Biochemist: The target is a cell division inhibitor from Roseivirga, or possibly one domain of it: MHVKVTTEVRQSLAQVKAGFNEDLFLKLNPPFPSVSLLRFDGCLKGDLVELLLDFKVGKQKWVSEITYDNETPDRFEFIDEGIVLPFPFRFWKHHHILIGNADGCQIVDSIEYKANNKMMTVLLYPLLFLQFVYRKPIYKRVFK

The starting minibinder has 66 residues: NLLGISGELEREAMFVADYQKKGVSYFRANGRFDFVDLFVSHVREVFKDSEEKKIGEKILAYVLAD

Predicted structure:
């Protein structure tokens, strides 16, 4: 299943790219579950990102690898793919796209995911959409 | 049962629905009714098929209840 959320910010592509760092990802954490950022190598191919999710009834790891990065004068993008995924996810691919324009920068979060069955995949969609919409005011505040 | 699903699948669905309810409650408490409206519209979009539509409305009834 696919989720896509786009955010317009006022900082330039170069400024937004420089701001895609550990501090930003800590600010993007949802209000729940509690998320600990255990590892953040960066946004370049081969880099690893490791999260610990605390659901109060148990903790789960989320480990992603950056499998692709590309930069042109008007665009920076990278793809993170899940290596270790929390229940009930079976597949996770997050395409991050930064697009420079005359007014600043566009941040695109484009996610493809699957859960352990079709019903769970469909049930997760509203939650994931809400999680990525939650990022929009944070992006606008950080990159005002 | 709440979602018309039984057994292990019901427990998994309730786990997800409980997190959705917490998210909606958070946005209501912070005056973000725009996010609550977006959530409702996206549940209805995802469950627009006639065979699944009742599941969507049961989720909304559960998640929106105080």
């Amino acid at each position: 299943m696919h989720v896509k959320v786009t955010t317009e910010v006022r900082q330039s592509l170069a400024q937004v790219k420089a701001g895609f760092n550990e501090d930003l990802f800590l600010k993007l954490n949802p209000p729940f579950p509690s998320v600990s950022l255990l590892r953040f190598d960066g946004c370049l191919k081969g880099d690893l990102v490791e999260l610990l999710l605390d659901f109060k009834v148990g903790k789960q790891k989320w480990v992603s690898e950056i499998t692709y990065d590309n930069e042109t004068p008007d665009r920076f993008e990278f793809i993170d793919e899940g290596i270790v995924l929390p229940f009930p996810f079976r597949f996770w691919k997050h395409h991050h796209i930064l697009i420079g324009n005359a007014d600043g920068c566009q941040i695109v979060d484009s996610i493809e995911y699957k859960a352990n069955n079709k019903m769970m995949t469909v049930l997760l969609y509203p939650l994931l959409f809400l999680q990525f919409v939650y990022r929009k005011p944070i992006y606008k505040r950080v990159f005002k | 049962n709440l979602l018309g699903i039984s057994g292990e699948l019901e427990r998994e669905a309730m786990f997800v629905a409980d997190y959705q309810k917490k998210g909606v409650s958070y946005f209501r408490a912070n005056g973000r009714f725009d996010f609550v409206d977006l959530f409702v519209s996206h549940v209805r979009e995802v469950f627009k098929d006639s065979e699944e539509k009742k599941i969507g409305e049961k989720i909304l009834a559960y998640v929106l209840a105080d």

Where do they meet?

Structural biologist: Every structure and binding outcome here is a computed prediction, not a measurement. The binder's first two helices, with some help from the third, cover a largely hydrophobic helical stretch of the target from Met119 to Pro137. Helix 1 also reaches target loops bearing Pro31, Phe32, Phe55 and Phe87. Each variant is built on and compared with the best design so far, the template.

Biochemist: Should E12L go into the affinity-maturation round?

Structural biologist: No; it is predicted to undermine binding. Glu12, in helix 1, lies against the target's Phe87 and Met120. The variant cannot be placed reliably, so leucine's contacts and the cause remain uncertain.

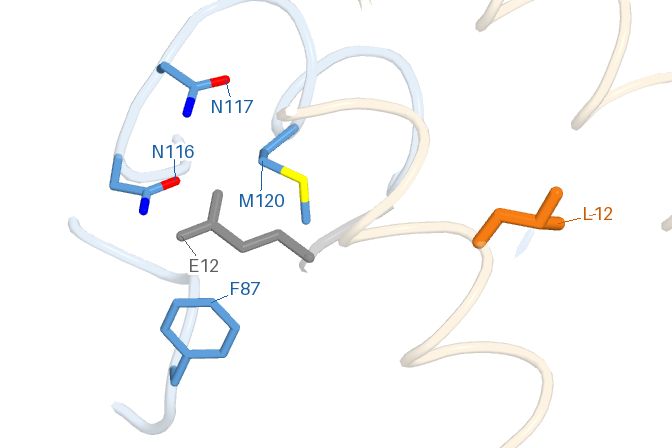
E12L, overlaid on the template's pose near target Phe87 and Met120, with the old side chain gray, the new one orange and target residues blue. These views use one predicted model apiece and draw its polar contacts as dashes; some don't hold up in repeat predictions, and the text doesn't count them.

Biochemist: Does G23Y with F35L favour binding or disfavour it?

Structural biologist: It strongly favours predicted binding and becomes the template. Gly23 in helix 1 only grazes target Phe32. Tyrosine reaches Pro31, Phe32, Leu127 and Gln131, hydrogen-bonding to Gln131 and the Phe32 backbone. In helix 2, position 35 trades target Val133 and Pro137 for Leu130. Filling the space beside glycine probably helps, though the substitutions are not separated.

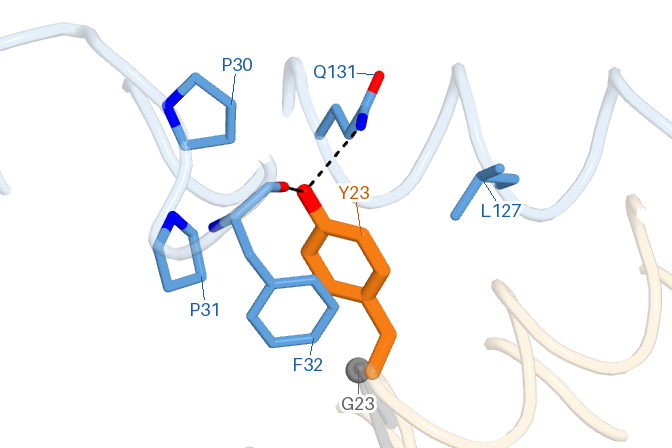
G23Y among target Pro31, Phe32, Leu127 and Gln131.

Biochemist: If A13W and F47M were made, would binding suffer?

Structural biologist: Yes, it is expected to. Trp13 gains contact with target Met119 and Leu123, but Met47 keeps only Val122, where phenylalanine also meets Leu123. Binder Leu9 and Glu12 lose contacts too, perhaps because tryptophan crowds that end of helix 1.

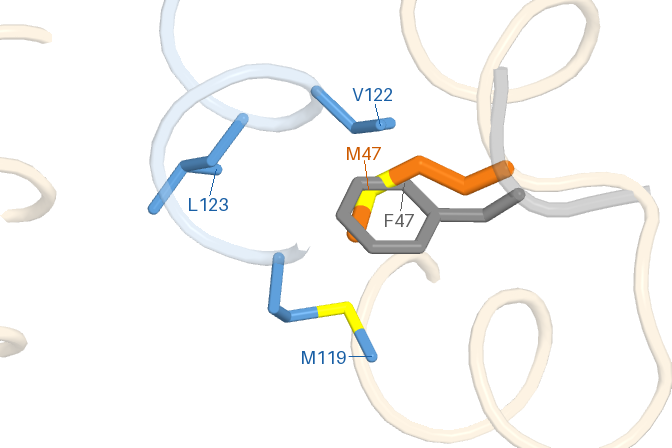
F47M beside target Met119, Val122 and Leu123.

Biochemist: Should Y26I and V46I go forward?

Structural biologist: No; they weaken modelled binding. Ile46 touches the same target residues as valine. In helix 1, Tyr26 meets target Pro31, Phe32 and Tyr134, hydrogen-bonding to the last, while isoleucine retains only Pro31. A beta-branched side chain may sit poorly at this helical position.

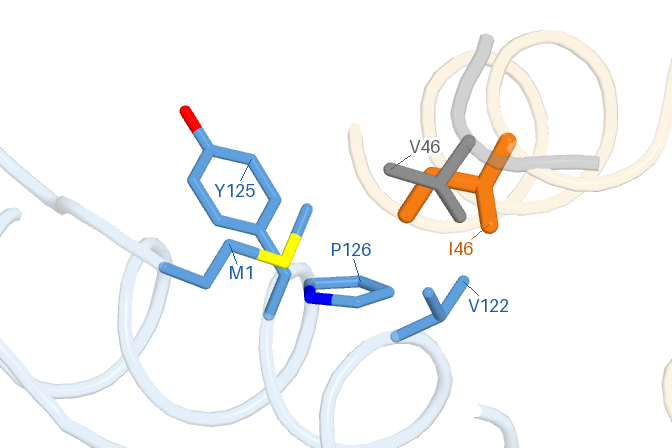
V46I beside target Val122, Tyr125 and Pro126.

Biochemist: Do A13S and Y26V favour binding or disfavour it?

Structural biologist: They disfavour it in the prediction. Ser13, like alanine, hardly reaches the target. Val26, also beta-branched, keeps only target Pro31, and binder Leu35 loses target Leu130.

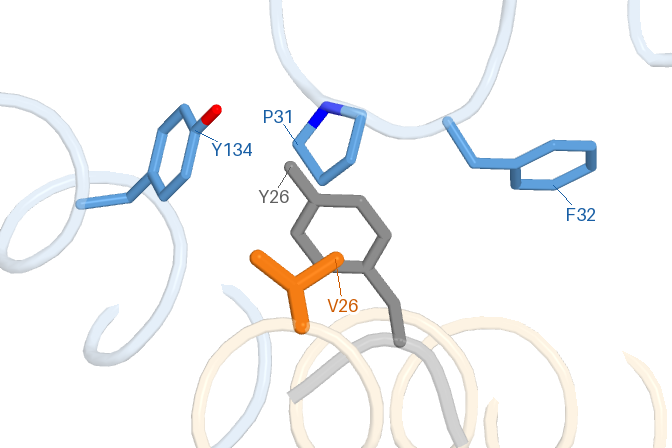
Y26V near target Pro31, Phe32 and Tyr134.

Biochemist: Would binding suffer with L9M and Y23W?

Structural biologist: No, it is predicted to hold steady, so the template stays. Met9 keeps leucine's contact with target Met119. Trp23 gives up tyrosine's hydrogen bonds but adds target Pro30 and Tyr134, suggesting that aromatic bulk matters more here than those bonds.

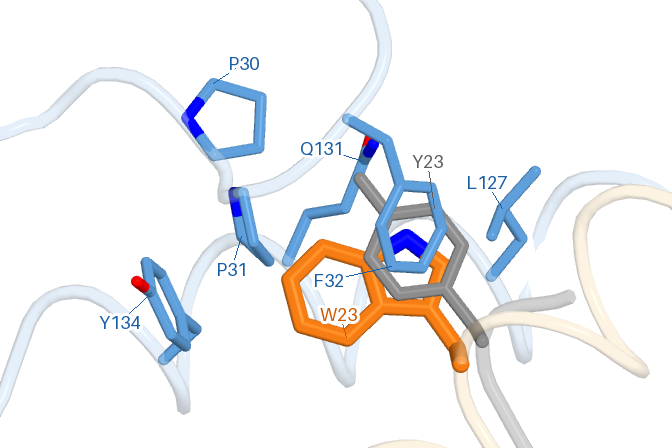
Y23W among target Pro30, Pro31, Phe32, Gln131 and Tyr134.

Biochemist: Do V46L and F47V belong in the maturation round?

Structural biologist: No; computed binding weakens. Leu46 adds target Met1, but Val47 loses phenylalanine's hold on Val122 and Leu123. Valine is probably too short to reach them from helix 2.

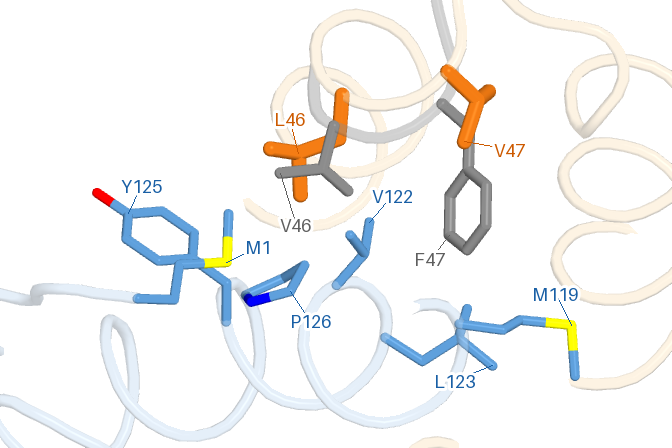
V46L and F47V near target Met1, Val122, Leu123 and Tyr125.

Biochemist: Which way do A13L and Y26T move binding?

Structural biologist: They are predicted to disfavour it. Leu13 reaches target Met119 and Met120, while Thr26 loses Phe32 and Tyr134. Threonine is beta-branched too, which fits the pattern at 26, although each case includes another substitution.

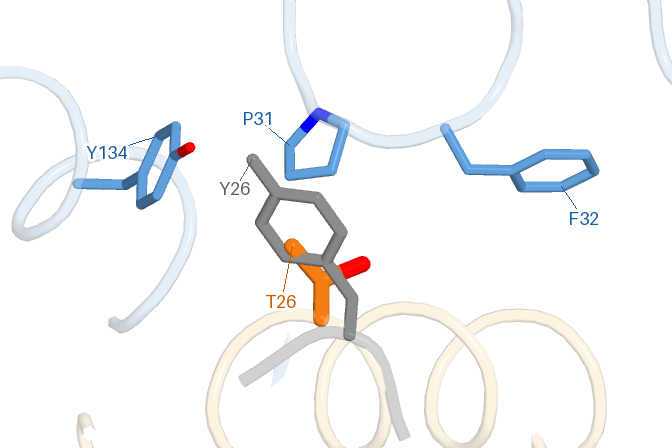
Y26T near target Pro31, Phe32 and Tyr134.

Biochemist: If Y19I and K54E were made, would binding suffer?

Structural biologist: No, predicted binding improves greatly, and both enter the template. In helix 1, Ile19 keeps target Phe32 and Phe55 and exchanges Pro33 for Leu127. A compact aliphatic group may fit better between those rings. Position 54 in helix 3 makes no lasting target contact either way, so contacts cannot explain any contribution it makes.

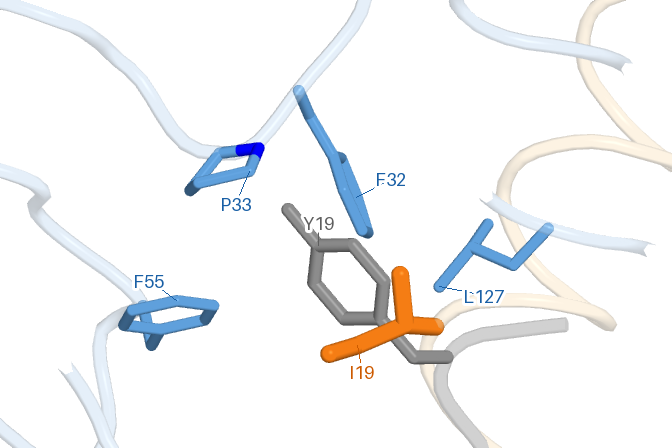
Y19I among target Phe32, Pro33, Phe55 and Leu127.

Biochemist: Should K22I and F39K go into the round?

Structural biologist: No; they severely undermine modelled binding. Ile22 touches target Phe32 just as lysine does. Phe39 in helix 2 covers target Pro126 and Leu130, whereas Lys39 keeps only Leu130. Placing a charge on that nonpolar patch is plausibly costly.

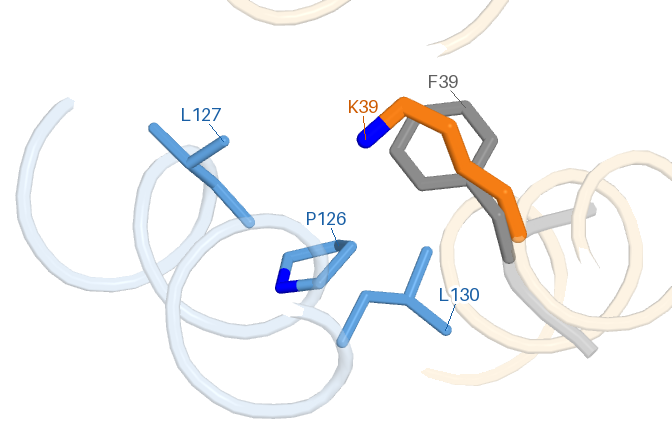
F39K beside target Pro126, Leu127 and Leu130.

Biochemist: Do L38I and V46E favour binding or disfavour it?

Structural biologist: Neither, by the prediction, and neither is kept. Ile38 retains target Phe129. Glu46 keeps target Val122 and Tyr125 and swaps Pro126 for Met1, so this helix 2 position seems to tolerate charge.

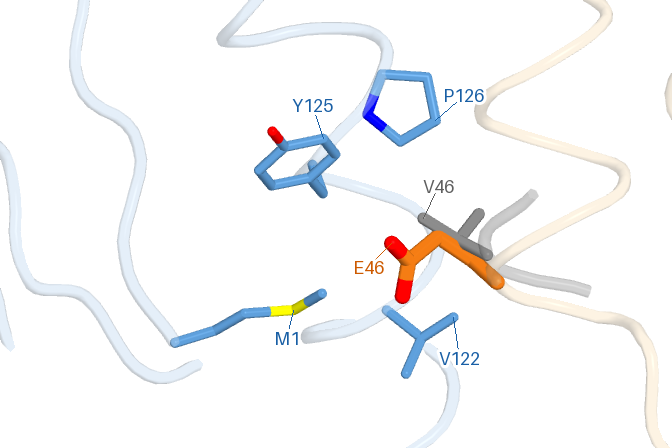
V46E near target Met1, Val122, Tyr125 and Pro126.

Biochemist: Would L9I with F15K hurt binding?

Structural biologist: Yes, predicted binding suffers badly. Ile9 still meets target Met119. Phe15 in helix 1 lies against target Phe55 and Phe87, and lysine loses Phe55. That aromatic patch probably prefers a ring to a charged chain, though binder Glu12 also loses a hydrogen bond to target Asn116.

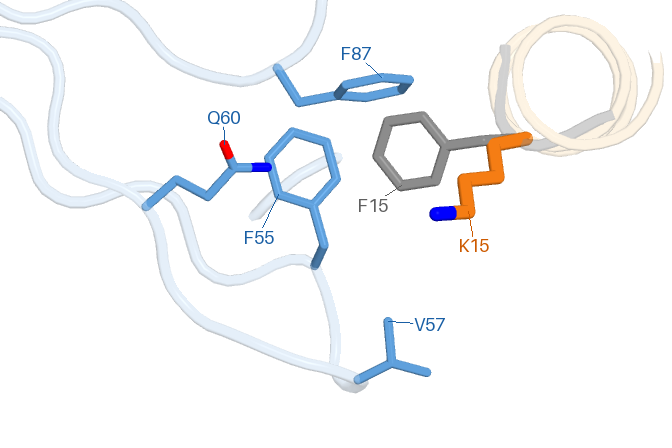
F15K near target Phe55 and Phe87.

Biochemist: Should L38E and E51K be carried forward?

Structural biologist: Yes; they boost computed binding and join the template. Glu38 stays against target Phe129 and adds a salt bridge to Lys136, a plausible source of the gain. Binder loop position 51 stays clear of the target. Meanwhile, binder Tyr23 loses its hydrogen bonds and its contact with target Phe32, again suggesting those bonds are dispensable.

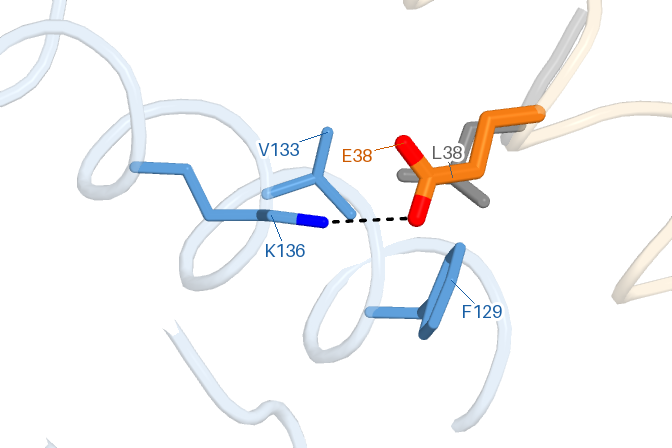
L38E near target Phe129, Val133 and Lys136, with the old binder overlaid on the new pose.

Biochemist: Does G56M favour binding or disfavour it?

Structural biologist: It favours predicted binding and enters the template. Gly56 offers the target no side chain, whereas methionine extends from helix 3 to target Val122, Leu123 and Pro126. This lone substitution earns the credit, probably by covering more hydrophobic surface.

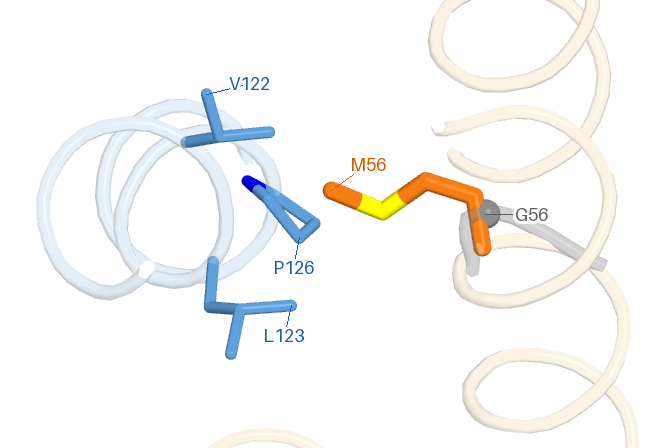
G56M beside target Val122, Leu123 and Pro126.

Biochemist: If H42L were made, would binding suffer?

Structural biologist: Yes, it is expected to. His42 in helix 2 touches target Tyr125 and Phe129 and hydrogen-bonds to the tyrosine. Leucine keeps only Phe129, and binder Glu38 loses its salt bridge. Target Tyr125 seems to prefer a polar partner.

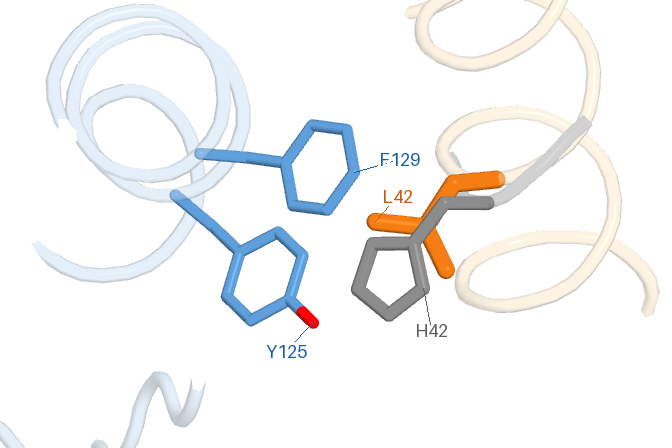
H42L beside target Tyr125 and Phe129.

Biochemist: Should H42D and V46K go into the round?

Structural biologist: They are optional; modelled binding seems unaffected, and the template stands. Asp42 preserves the hydrogen bond to target Tyr125, supporting its importance. Lys46 stays against Tyr125 and bonds to the backbone of target His2, which could also offset a cost at 42.

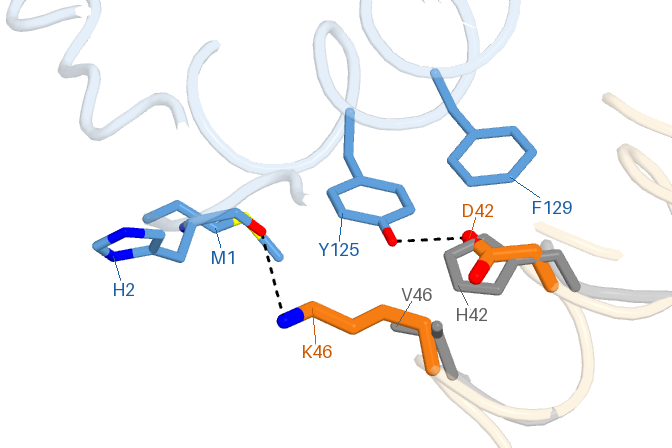
H42D and V46K near target His2, Tyr125 and Phe129.

Biochemist: Do L35F and I55K favour binding or disfavour it?

Structural biologist: They disfavour predicted binding. Phe35 meets target Val133 and Pro137, as Leu35 now does. In helix 3, Lys55 loses isoleucine's contact with target Leu123, and neighbouring Met56 loses Leu123 as well. Uncovering that leucine is the likelier cause.

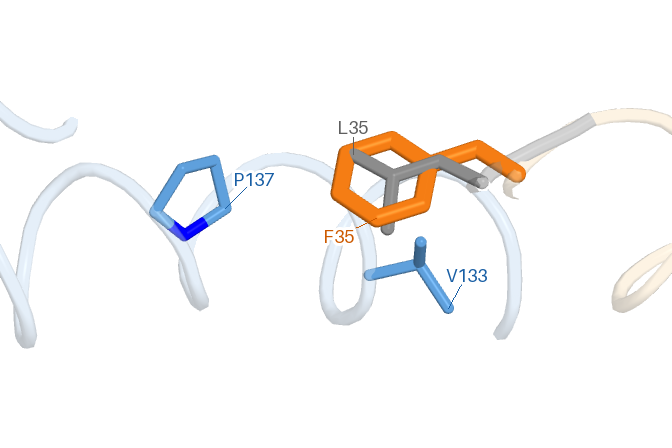
L35F beside target Val133 and Pro137.

Biochemist: Would binding suffer with L9V and F39L?

Structural biologist: Yes, computed binding falls sharply. Leu9 covers target Met119 and Met120, while valine merely brushes Met119. Leu39 keeps target Pro126 and Leu130 with a smaller side chain. Binder Glu12, Ile19 and Phe27 also lose contacts, so shrinking both positions may loosen the wider interface.

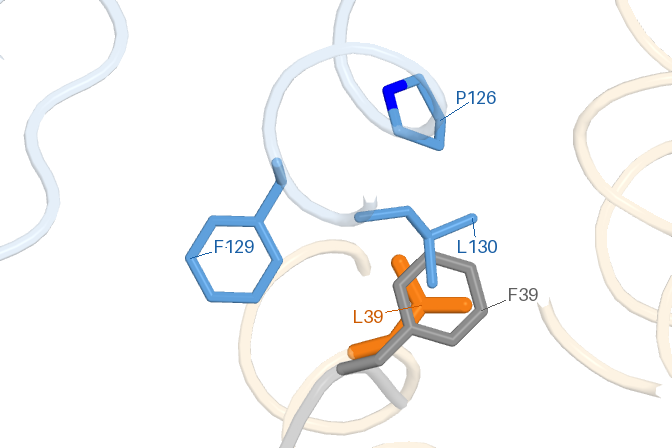
F39L near target Pro126, Phe129 and Leu130.

Biochemist: Should K22M and Y26G go forward?

Structural biologist: They are optional; predicted binding is about the same, so the template stays. Met22 keeps target Phe32, while Gly26 gives up Pro31 and Tyr134. Unless methionine compensates, binder Tyr26 is dispensable, and its lost contacts alone would not explain the earlier setbacks.

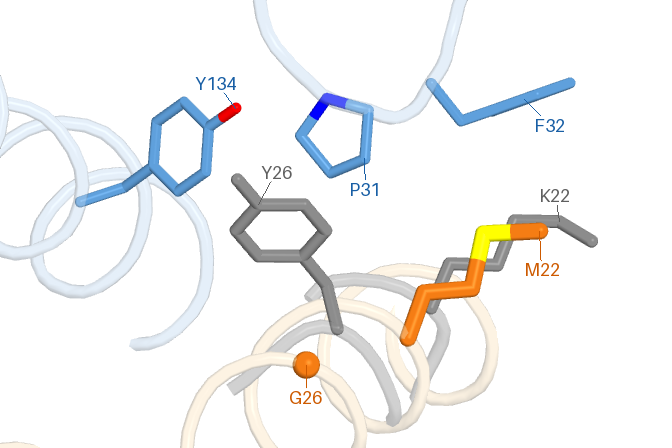
K22M and Y26G near target Pro31, Phe32 and Tyr134.

Biochemist: Which design ranks best overall?

Structural biologist: The one carrying Y19I, G23Y, F35L, L38E, E51K, K54E and G56M, predicted to bind far better than the start: NLLGISGELEREAMFVADIQKKYVSYFRANGRFDLVDEFVSHVREVFKDSKEKEIMEKILAYVLAD

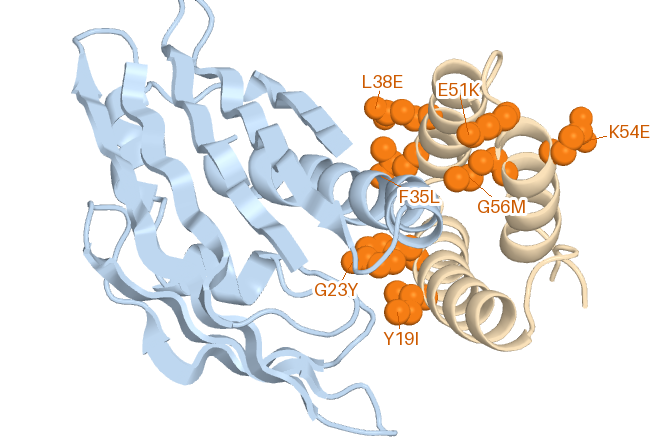
The final complex, with the target pale blue, the binder pale orange and side chains that differ from the start as orange spheres.

Biochemist: What does this target want from a binder?

Structural biologist: The predictions favour broad hydrophobic coverage, though paired substitutions leave most individual preferences inferred. On binder helix 1, that means leucine or methionine at 9, phenylalanine at 15, isoleucine at 19 and a large aromatic at 23. Binder Phe39, Phe47, Ile55 and Met56 cover the target's helical surface from Val122 to Leu130.

They also favour selected polar groups on the binder: glutamate at 12, an acid at 38 facing target Lys136, and a hydrogen-bonding residue at 42 for target Tyr125. Position 46 appears to accept either charge. They argue against lysine at 15, 39 or 55, smaller side chains at 9, 39 or 47, and beta-branched residues at 26.